# Antibody mutations against a rubrerythrin diiron-binding domain

The target is a rubrerythrin diiron-binding domain-containing protein from Geobacteraceae.

Target sequence: METANNYSGDCPIFEICARIEAQTAELYHYYSELFRENPDAAQLWRKTALEEENHLRQFELADRLYRNAGFAVSVDPERAHRVCHKLGTLLSHVRQHPPDLETALSRAIEMEESLADLHMEGVVRFADDSVQKIFKAMMRFDQEHVQSLKRFLAIVALARTEMTG

Starting antibody Fv, with heavy (HC) and light (LC) chains each numbered sequentially: VH: EVQLVESGGGLVQPGGSLRLSCAASGYTFTKYGINWVRQAPGKGLEWVGWINTATGETTYAADFKRRFTFSLDTSKSTAYLQMNSLRAEDTAVYYCAKFGGTGSPTNPLVGVWGQGTLVTVSS VL: DIQMTQSPSSLSASVGDRVTITCSASQDIKKYLNWYQQKPGKAPKVLIYFAEFLQSGVPSRFSGSGSGTDFTLTISSLQPEDFATYYCQQLYSKPSTFGQGTKVEIK

Here is the predicted structure of the unmutated complex.
Amino acid sequence: METANNYSGDCPIFEICARIEAQTAELYHYYSELFRENPDAAQLWRKTALEEENHLRQFELADRLYRNAGFAVSVDPERAHRVCHKLGTLLSHVRQHPPDLETALSRAIEMEESLADLHMEGVVRFADDSVQKIFKAMMRFDQEHVQSLKRFLAIVALARTEMTG
Amino acid sequence: EVQLVESGGGLVQPGGSLRLSCAASGYTFTKYGINWVRQAPGKGLEWVGWINTATGETTYAADFKRRFTFSLDTSKSTAYLQMNSLRAEDTAVYYCAKFGGTGSPTNPLVGVWGQGTLVTVSS
Amino acid sequence: DIQMTQSPSSLSASVGDRVTITCSASQDIKKYLNWYQQKPGKAPKVLIYFAEFLQSGVPSRFSGSGSGTDFTLTISSLQPEDFATYYCQQLYSKPSTFGQGTKVEIK
């Protein structure tokens, strides 16, 4: 069955959002390994990575269930594509030039804040209100990991000025 | 539980000397420096200085560096403030404090102060 | 040395009022700023660290904002127990410095 008139198969928003989640999960797994000698940091990065994997799975499921449903994309698809490109570039860069913990935290927080609208159920609006309600219930995302990253950055930053070594 | 406890305050005559202690517990003492802060009666907070608890390196606010000396006993997790040539204007509550964060990354404890110890310089 | 200037020096407000205290640094301190509450006869207590984060156990009516040189502490609905003196402190560089304090009186 061909795509609906309001959605093109060559720019599927659920696939783009899933790719963004996969890239962020990969980044946070890399940071968990990079900072493994700081157990608190490694645990925080791993927890954050697993939360992004949950988001990835939700977008993959949404793509399978709703790719042919009538909906309008509520976010700018060109911006979502640019985000995928920037994340790919970032992944290559941090593997070649590993950041320190403060820099990793700062960049991750900025990235999460810039991506907030791409992590939410609001990326599409379904014509069928019953479908929209089911989608909203499925796509509930938790932002507590962003607050945890921010609090940890504050601790790392303050420790830098008060640490003995 | 992270705690700082000051002791050694009391009444002393002008020109006298007094040594204050700051006993730390609940964290690795040599990981964070100890700050000394004082507060004269009815006045604001005044930073006295800081000591690196690993190396013994010190930084004093300019008004104190001639008369006040910080030292450590790391085996007791204790910092000391030796005050010499005391003046009436040195009358204050003296606090020690750790400003670096400890605890979990999701619920850190930042800025731990002792209860303070009163130094009164009076004839 | 970095100078920290608080405003106002004192204020009176009624229970339920929104109270705003400001702190200005003489140079860029990024977010290296703590807010303290001090009640008579007690040690200072951390309310806000790193400009914006609420210390554990501090009521959510307290909030902090700002970056660089200008910082704000807000009490969204003043309570009788909020009678105290409030201080900001920069931790960007040594010597660490405090604002002169803001006395909040409830009337």

All structures here are computer models, and the binding outcomes are predicted from them rather than measured.

## Around the target's C-terminal end

The first variant, HC Asn52→Thr / LC Lys94→Gln, is predicted to bind far worse than the starting design, our initial baseline. HC Asn52 lies against target Thr164 and hydrogen-bonds to its backbone, while LC Lys94 bonds to the backbone of target Thr161. The shorter replacements may not reach these partners, but the variant cannot be placed reliably enough to tell.

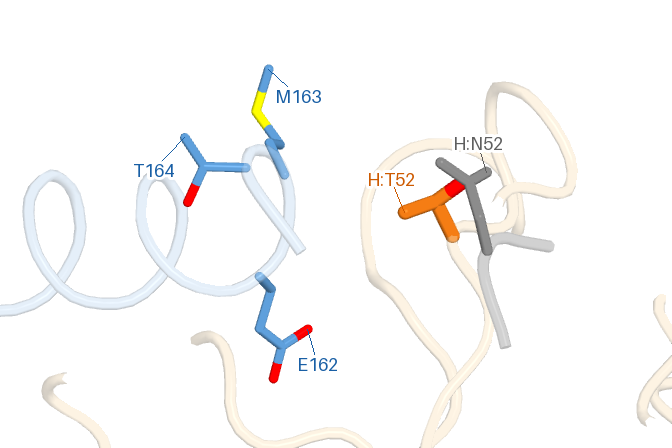
HC Asn52→Thr near target Glu162, Met163 and Thr164, with the old side chain gray, the new one orange and target residues blue. Here and below, any dashes link polar atoms that lie close in one sampled model; a bond that most other predictions lack is treated as absent in the text.

With HC Phe99→Leu / HC Pro105→Gly, predicted affinity is essentially unchanged. Leucine takes over phenylalanine's contact with target Glu162, so an aromatic ring seems unnecessary there. Glycine gives up the proline's packing with target Asp40 and Phe152, while LC Leu91 newly meets Glu162. Small gains and losses may cancel, and the baseline stays.

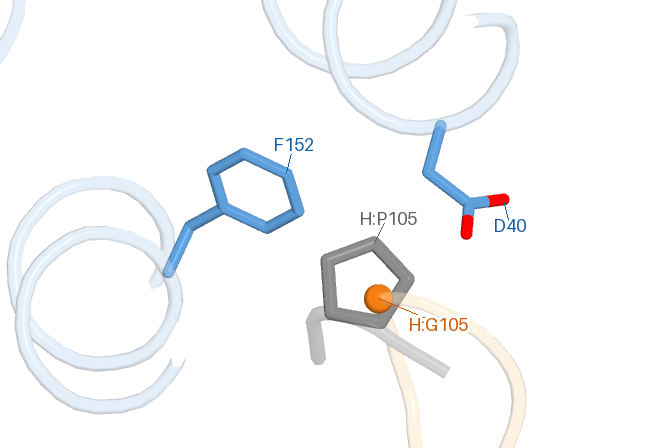
HC Pro105→Gly beside target Asp40 and Phe152.

HC Tyr32→Thr / HC Gly100→Lys is expected to be a much weaker binder. In the baseline, HC Tyr32 covers target Ala159 and Met163, and HC Gly100 just grazes target Glu162. A lysine near a glutamate can form a salt bridge, but only if it has room. Crowding or the missing ring could be responsible, though the model offers no dependable arrangement to inspect.

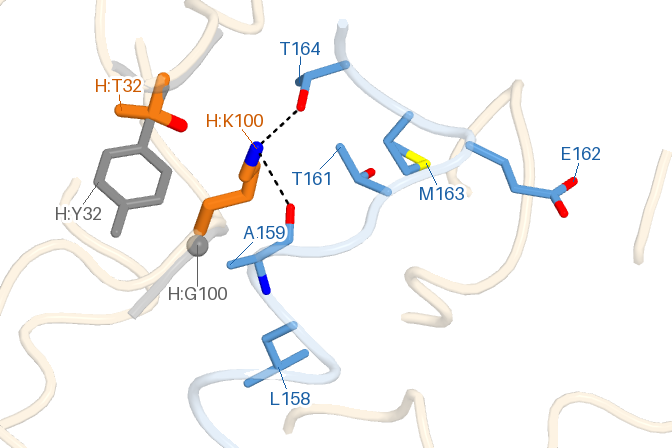
HC Gly100→Lys and HC Tyr32→Thr near target Ala159, Glu162 and Met163.

## The heavy-chain loops along the target helix

For HC Phe99→Leu / HC Gly101→Pro, predicted affinity increases. Leucine again keeps the contact with target Glu162. Where Gly101 only skimmed target Ile155, the proline ring nestles against Ile155, Leu158 and Ala159, although HC Thr106 loses its backbone hydrogen bond to target Arg151. Proline plausibly helps by covering this nonpolar patch and stiffening CDR-H3, but it is not tested alone. This variant becomes the baseline.

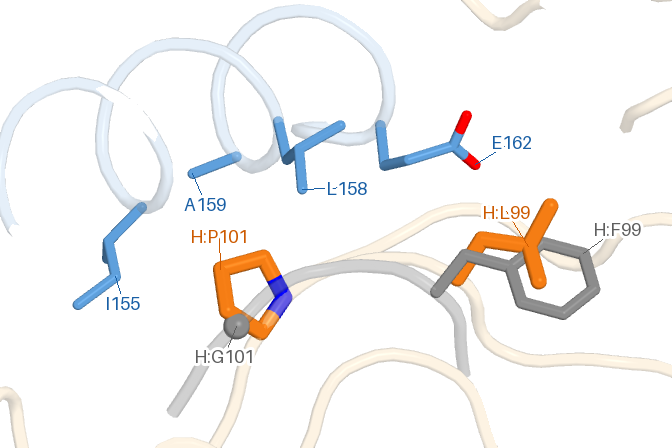
HC Gly101→Pro and HC Phe99→Leu with target Ile155, Leu158, Ala159 and Glu162.

HC Thr53→Asn / HC Asn107→Ser is predicted to bind better. Thr53 only brushed target Thr164, Asn107 had no lasting contact, and neither replacement engages the target, so direct contacts do not explain the gain.

The surroundings do change. HC Thr30 and Lys31 release their backbone hydrogen bonds to target Thr164, HC Gly33 bonds to target Glu162 in a new way, and HC Trp50 bonds to the Glu162 backbone while resting against target Met163. The benefit may come from this reseating of the target's tail. Both mutations join the baseline.

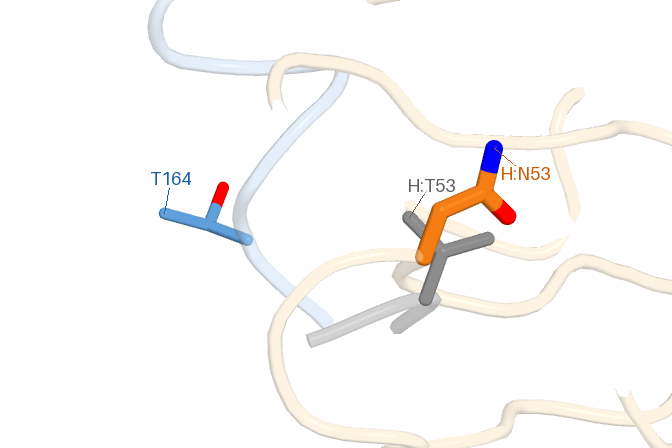
HC Thr53→Asn near target Thr164.

## The light-chain aromatics and their heavy-chain neighbors

Predicted affinity decreases sharply with HC Asn35→Gly / LC Tyr49→Ile. HC Asn35 is now only in marginal contact with target Glu162, while LC Tyr49, a framework residue, leans on target Leu158. Isoleucine is hydrophobic but lacks the ring's reach, and glycine could leave a cavity. These remain guesses, because no trustworthy complex emerges.

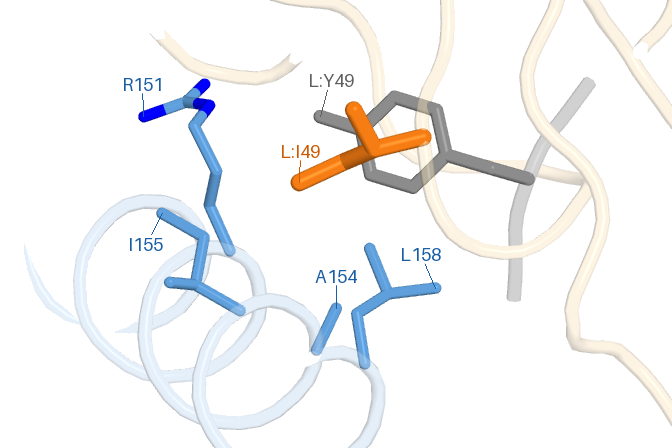
LC Tyr49→Ile near target Arg151, Ala154, Ile155 and Leu158.

HC Ala54→Met / LC Phe53→Tyr is expected to be a weaker binder. Tyrosine keeps phenylalanine's contacts with target Lys150, Arg151 and Ala154. Alanine was just within reach of target Met163, whereas the longer methionine presses against target Thr164. The tail returns to its earlier bonds with HC Thr30 and Lys31, giving up the newer ones to HC Gly33 and Trp50. That rearrangement may outweigh the added packing.

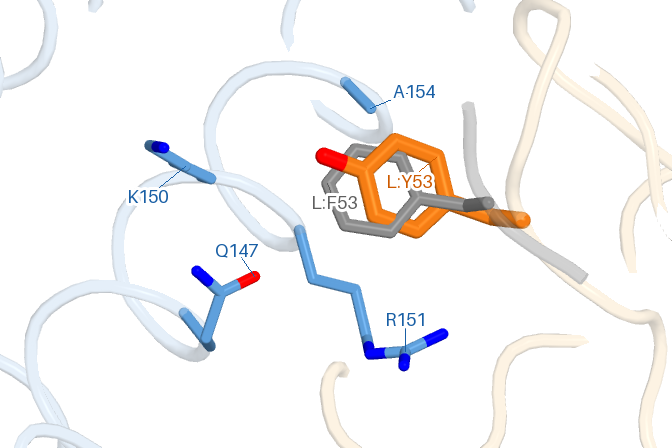
LC Phe53→Tyr with target Gln147, Lys150, Arg151 and Ala154.

## The pocket around target Glu162

HC Gly33→Ser / HC Gly100→Phe is predicted to bind worse. In the baseline, both glycines hydrogen-bond to target Glu162 through their backbones, as does HC Leu99, and these bonds all disappear. Serine makes only glancing contact with target Glu162 and Met163. Phenylalanine lies against target Ala159 and Glu162, but HC Val110 loses touch with target Leu158. Added side chains seem to obstruct the glutamate's approach to the main chain.

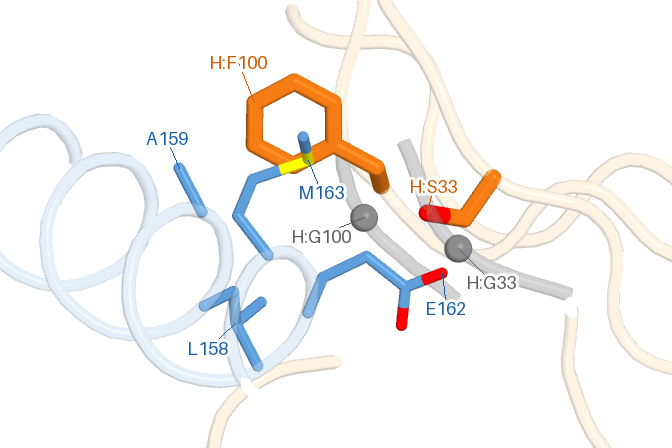
HC Gly100→Phe and HC Gly33→Ser among target Leu158, Ala159, Glu162 and Met163.

With HC Tyr32→Phe / HC Gly100→Asn, predicted affinity decreases. The tyrosine rested against target Glu162, whereas phenylalanine only grazes target Met163. Asparagine touches Glu162, yet the backbone bonds from HC positions 33, 99 and 100 are lost again. Even a modest polar side chain may be too much at position 100, although the missing tyrosine hydroxyl could also contribute.

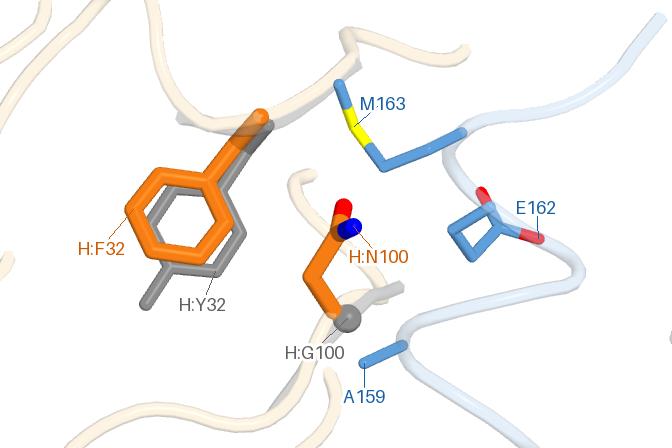
HC Gly100→Asn and HC Tyr32→Phe near target Ala159, Glu162 and Met163.

HC Tyr32→Trp / HC Thr106→Glu is also expected to be a weaker binder. The larger ring extends from target Glu162 to Ala159 and Met163, and the new glutamate trades threonine's faint contact with target Arg151 for a salt bridge to target Lys47. However, the tail slips back toward HC Thr30 and Lys31, loosening the hold of HC Gly33 and Trp50. Attractive local contacts apparently need not repay what is disturbed nearby.

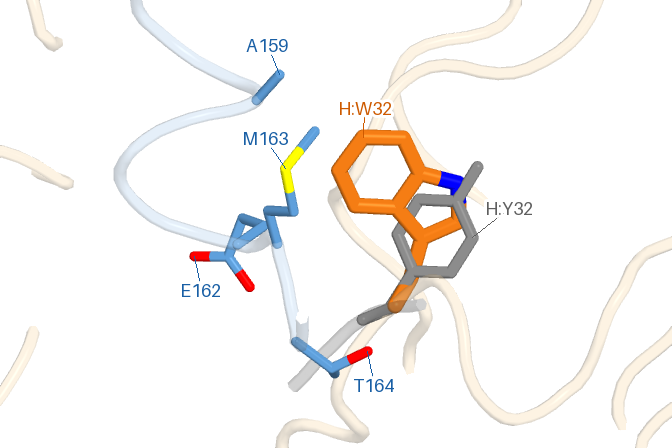
HC Tyr32→Trp with target Ala159, Glu162, Met163 and Thr164.

## The base and tip of CDR-H3

The variant HC Lys98→Ile / HC Pro105→Lys is predicted to bind worse. Isoleucine loses Lys98's slight contact with target Glu162 and removes a positive charge near it. Lys105 touches target Asp40 and Phe152 as proline did, without forming a salt bridge. HC Tyr32 regains target Ala159 and Met163, but HC Gly33 reverts to its earlier bond with Glu162, and HC Trp50 loses its hydrogen bond and Met163 contact. The cost may therefore lie at the tail.

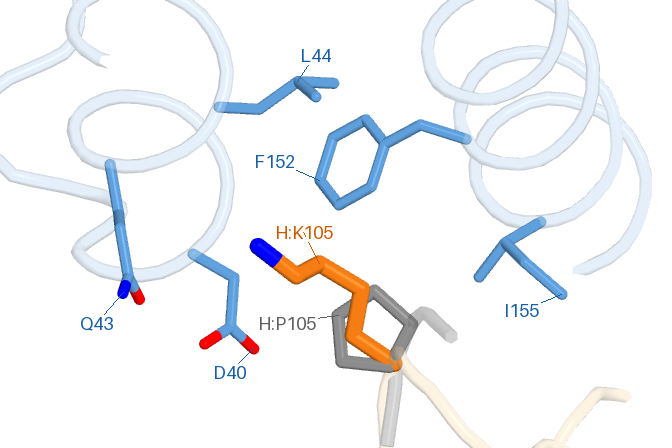
HC Pro105→Lys near target Asp40, Gln43, Leu44, Phe152 and Ile155.

For HC Pro101→Gly / HC Pro105→Gly, predicted affinity decreases steeply. Position 101 no longer covers target Ile155, Leu158 and Ala159, and position 105 leaves target Phe152, only skimming Asp40 and Gln43. The antibody shifts on the target, and the tail resumes its earlier bonds. Since Pro105→Gly was part of a neutral variant earlier, losing Pro101 is the likelier cause, perhaps compounded by a floppier loop.

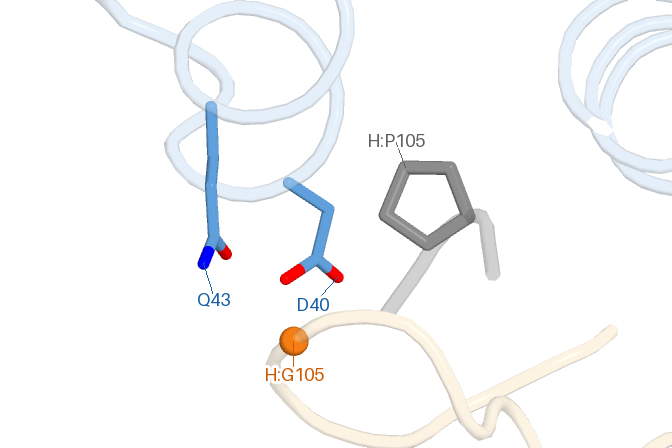
HC Pro105→Gly near target Asp40 and Gln43, with the old binder superimposed on the new pose.

## Where both chains meet the target's tail

HC Gly100→Tyr / LC Leu91→Phe is expected to be a far weaker binder. Tyrosine replaces glycine's backbone bond to target Glu162 with packing against Ala159, Glu162 and Met163. Phenylalanine fits more closely than leucine against target Leu158 and Thr161. HC Trp50 switches from the Glu162 backbone to its side chain and loses target Met163 and Thr164. The extra bulk probably displaces the tail, consistent with the other substitutions at position 100.

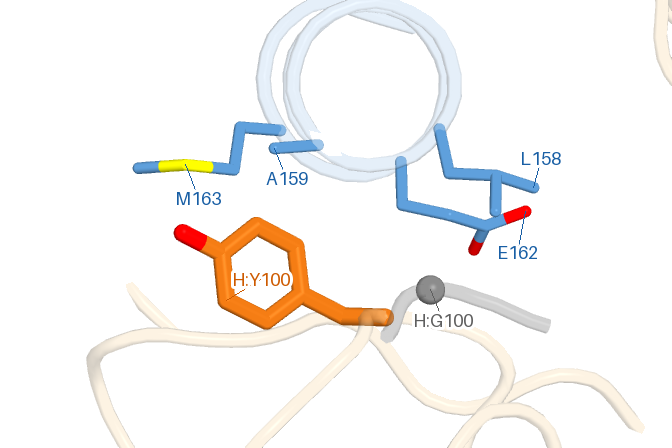
HC Gly100→Tyr among target Leu158, Ala159, Glu162 and Met163.

HC Trp50→Tyr / LC Lys94→Asn is predicted to bind worse. Tryptophan spans target Glu162 through Gly165, while the smaller tyrosine keeps only the packing and backbone bond at Glu162. Lysine reaches the backbones of target Thr161 and Thr164 and touches Gly165, but asparagine holds none of these. HC Gly33, Leu99 and Gly100 also release Glu162, suggesting that securing the tail helps keep that glutamate seated.

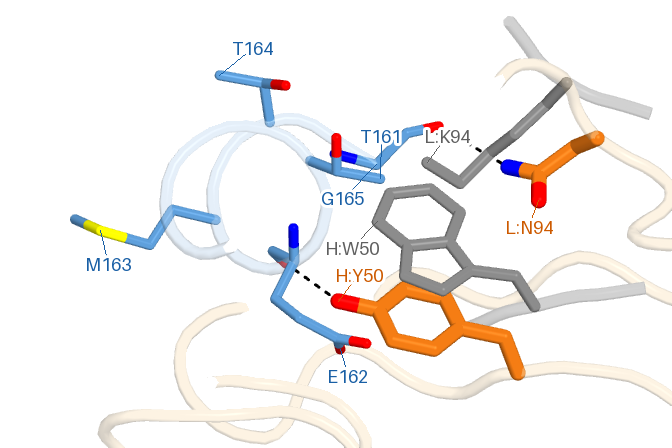
HC Trp50→Tyr and LC Lys94→Asn along target Thr161 through Gly165.

With HC Pro105→Gly / LC Tyr32→Ile, predicted affinity decreases greatly. Glycine exchanges packing with target Asp40 and Phe152 for a backbone bond to Asp40. LC Tyr32 lies across target Ala157 and Thr161 and hydrogen-bonds to Arg160, whereas isoleucine retains only Thr161. The tail again moves toward HC Thr30 and Lys31. Given the earlier tolerance of Gly105, the lost tyrosine is the stronger suspect, though it is not isolated.

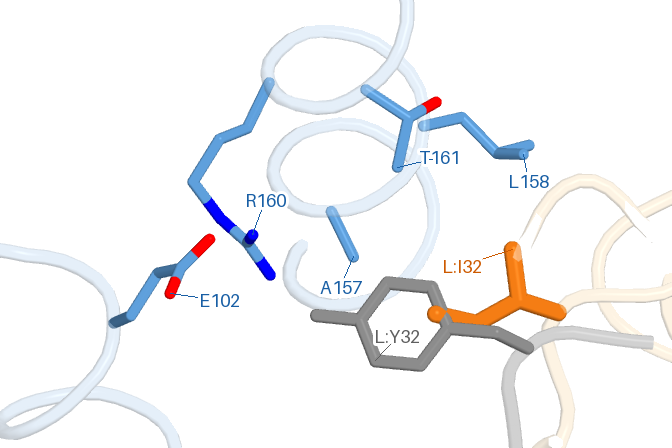
LC Tyr32→Ile near target Glu102, Ala157, Leu158, Arg160 and Thr161.

## What this target wants from a binder

The best design carries HC Thr53→Asn / HC Phe99→Leu / HC Gly101→Pro / HC Asn107→Ser. It is predicted to bind far better than the starting antibody, with moderate confidence in the modeled interface.

Its sequence: VH: EVQLVESGGGLVQPGGSLRLSCAASGYTFTKYGINWVRQAPGKGLEWVGWINNATGETTYAADFKRRFTFSLDTSKSTAYLQMNSLRAEDTAVYYCAKLGPTGSPTSPLVGVWGQGTLVTVSS VL: DIQMTQSPSSLSASVGDRVTITCSASQDIKKYLNWYQQKPGKAPKVLIYFAEFLQSGVPSRFSGSGSGTDFTLTISSLQPEDFATYYCQQLYSKPSTFGQGTKVEIK

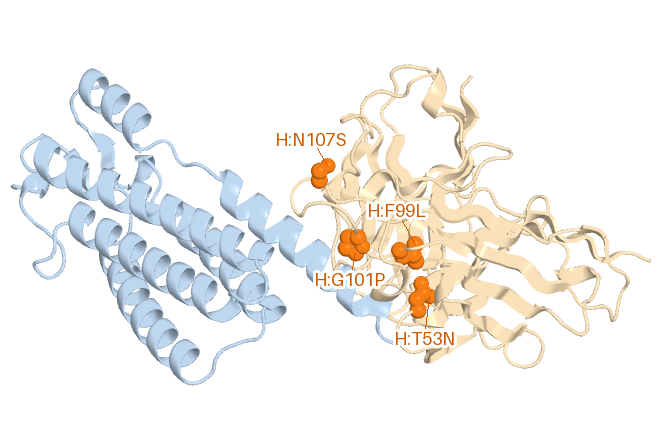
The whole final complex, with the target pale blue, the binder pale orange and side chains that differ from the start as orange spheres.

The predictions favor nonpolar cover for the target's C-terminal helix. HC Pro101 meets target Ile155, Leu158 and Ala159, supported by HC Pro108 and Val110. LC Tyr49, Phe50 and Phe53 lay aromatic rings along the helix, and LC Tyr32 adds a hydrogen bond to target Arg160.

They also favor holding target Glu162 with the backbones of HC Gly33, Leu99 and Gly100, with tyrosine alongside at HC 32. The tail beyond it seems to suit a broad ring at HC Trp50 and hydrogen-bond donors at HC Asn52 and LC Lys94. HC Asn53 and Ser107 may help indirectly, while HC 105 appears more negotiable.

Because mutations come in pairs, these individual preferences are inferences. Together, the predictions argue against adding side chains at HC 33 or 100, stripping CDR-H3 of Pro101, shrinking the residues that hold the helix and tail, or gaining a new contact at the expense of the bonds around target Glu162.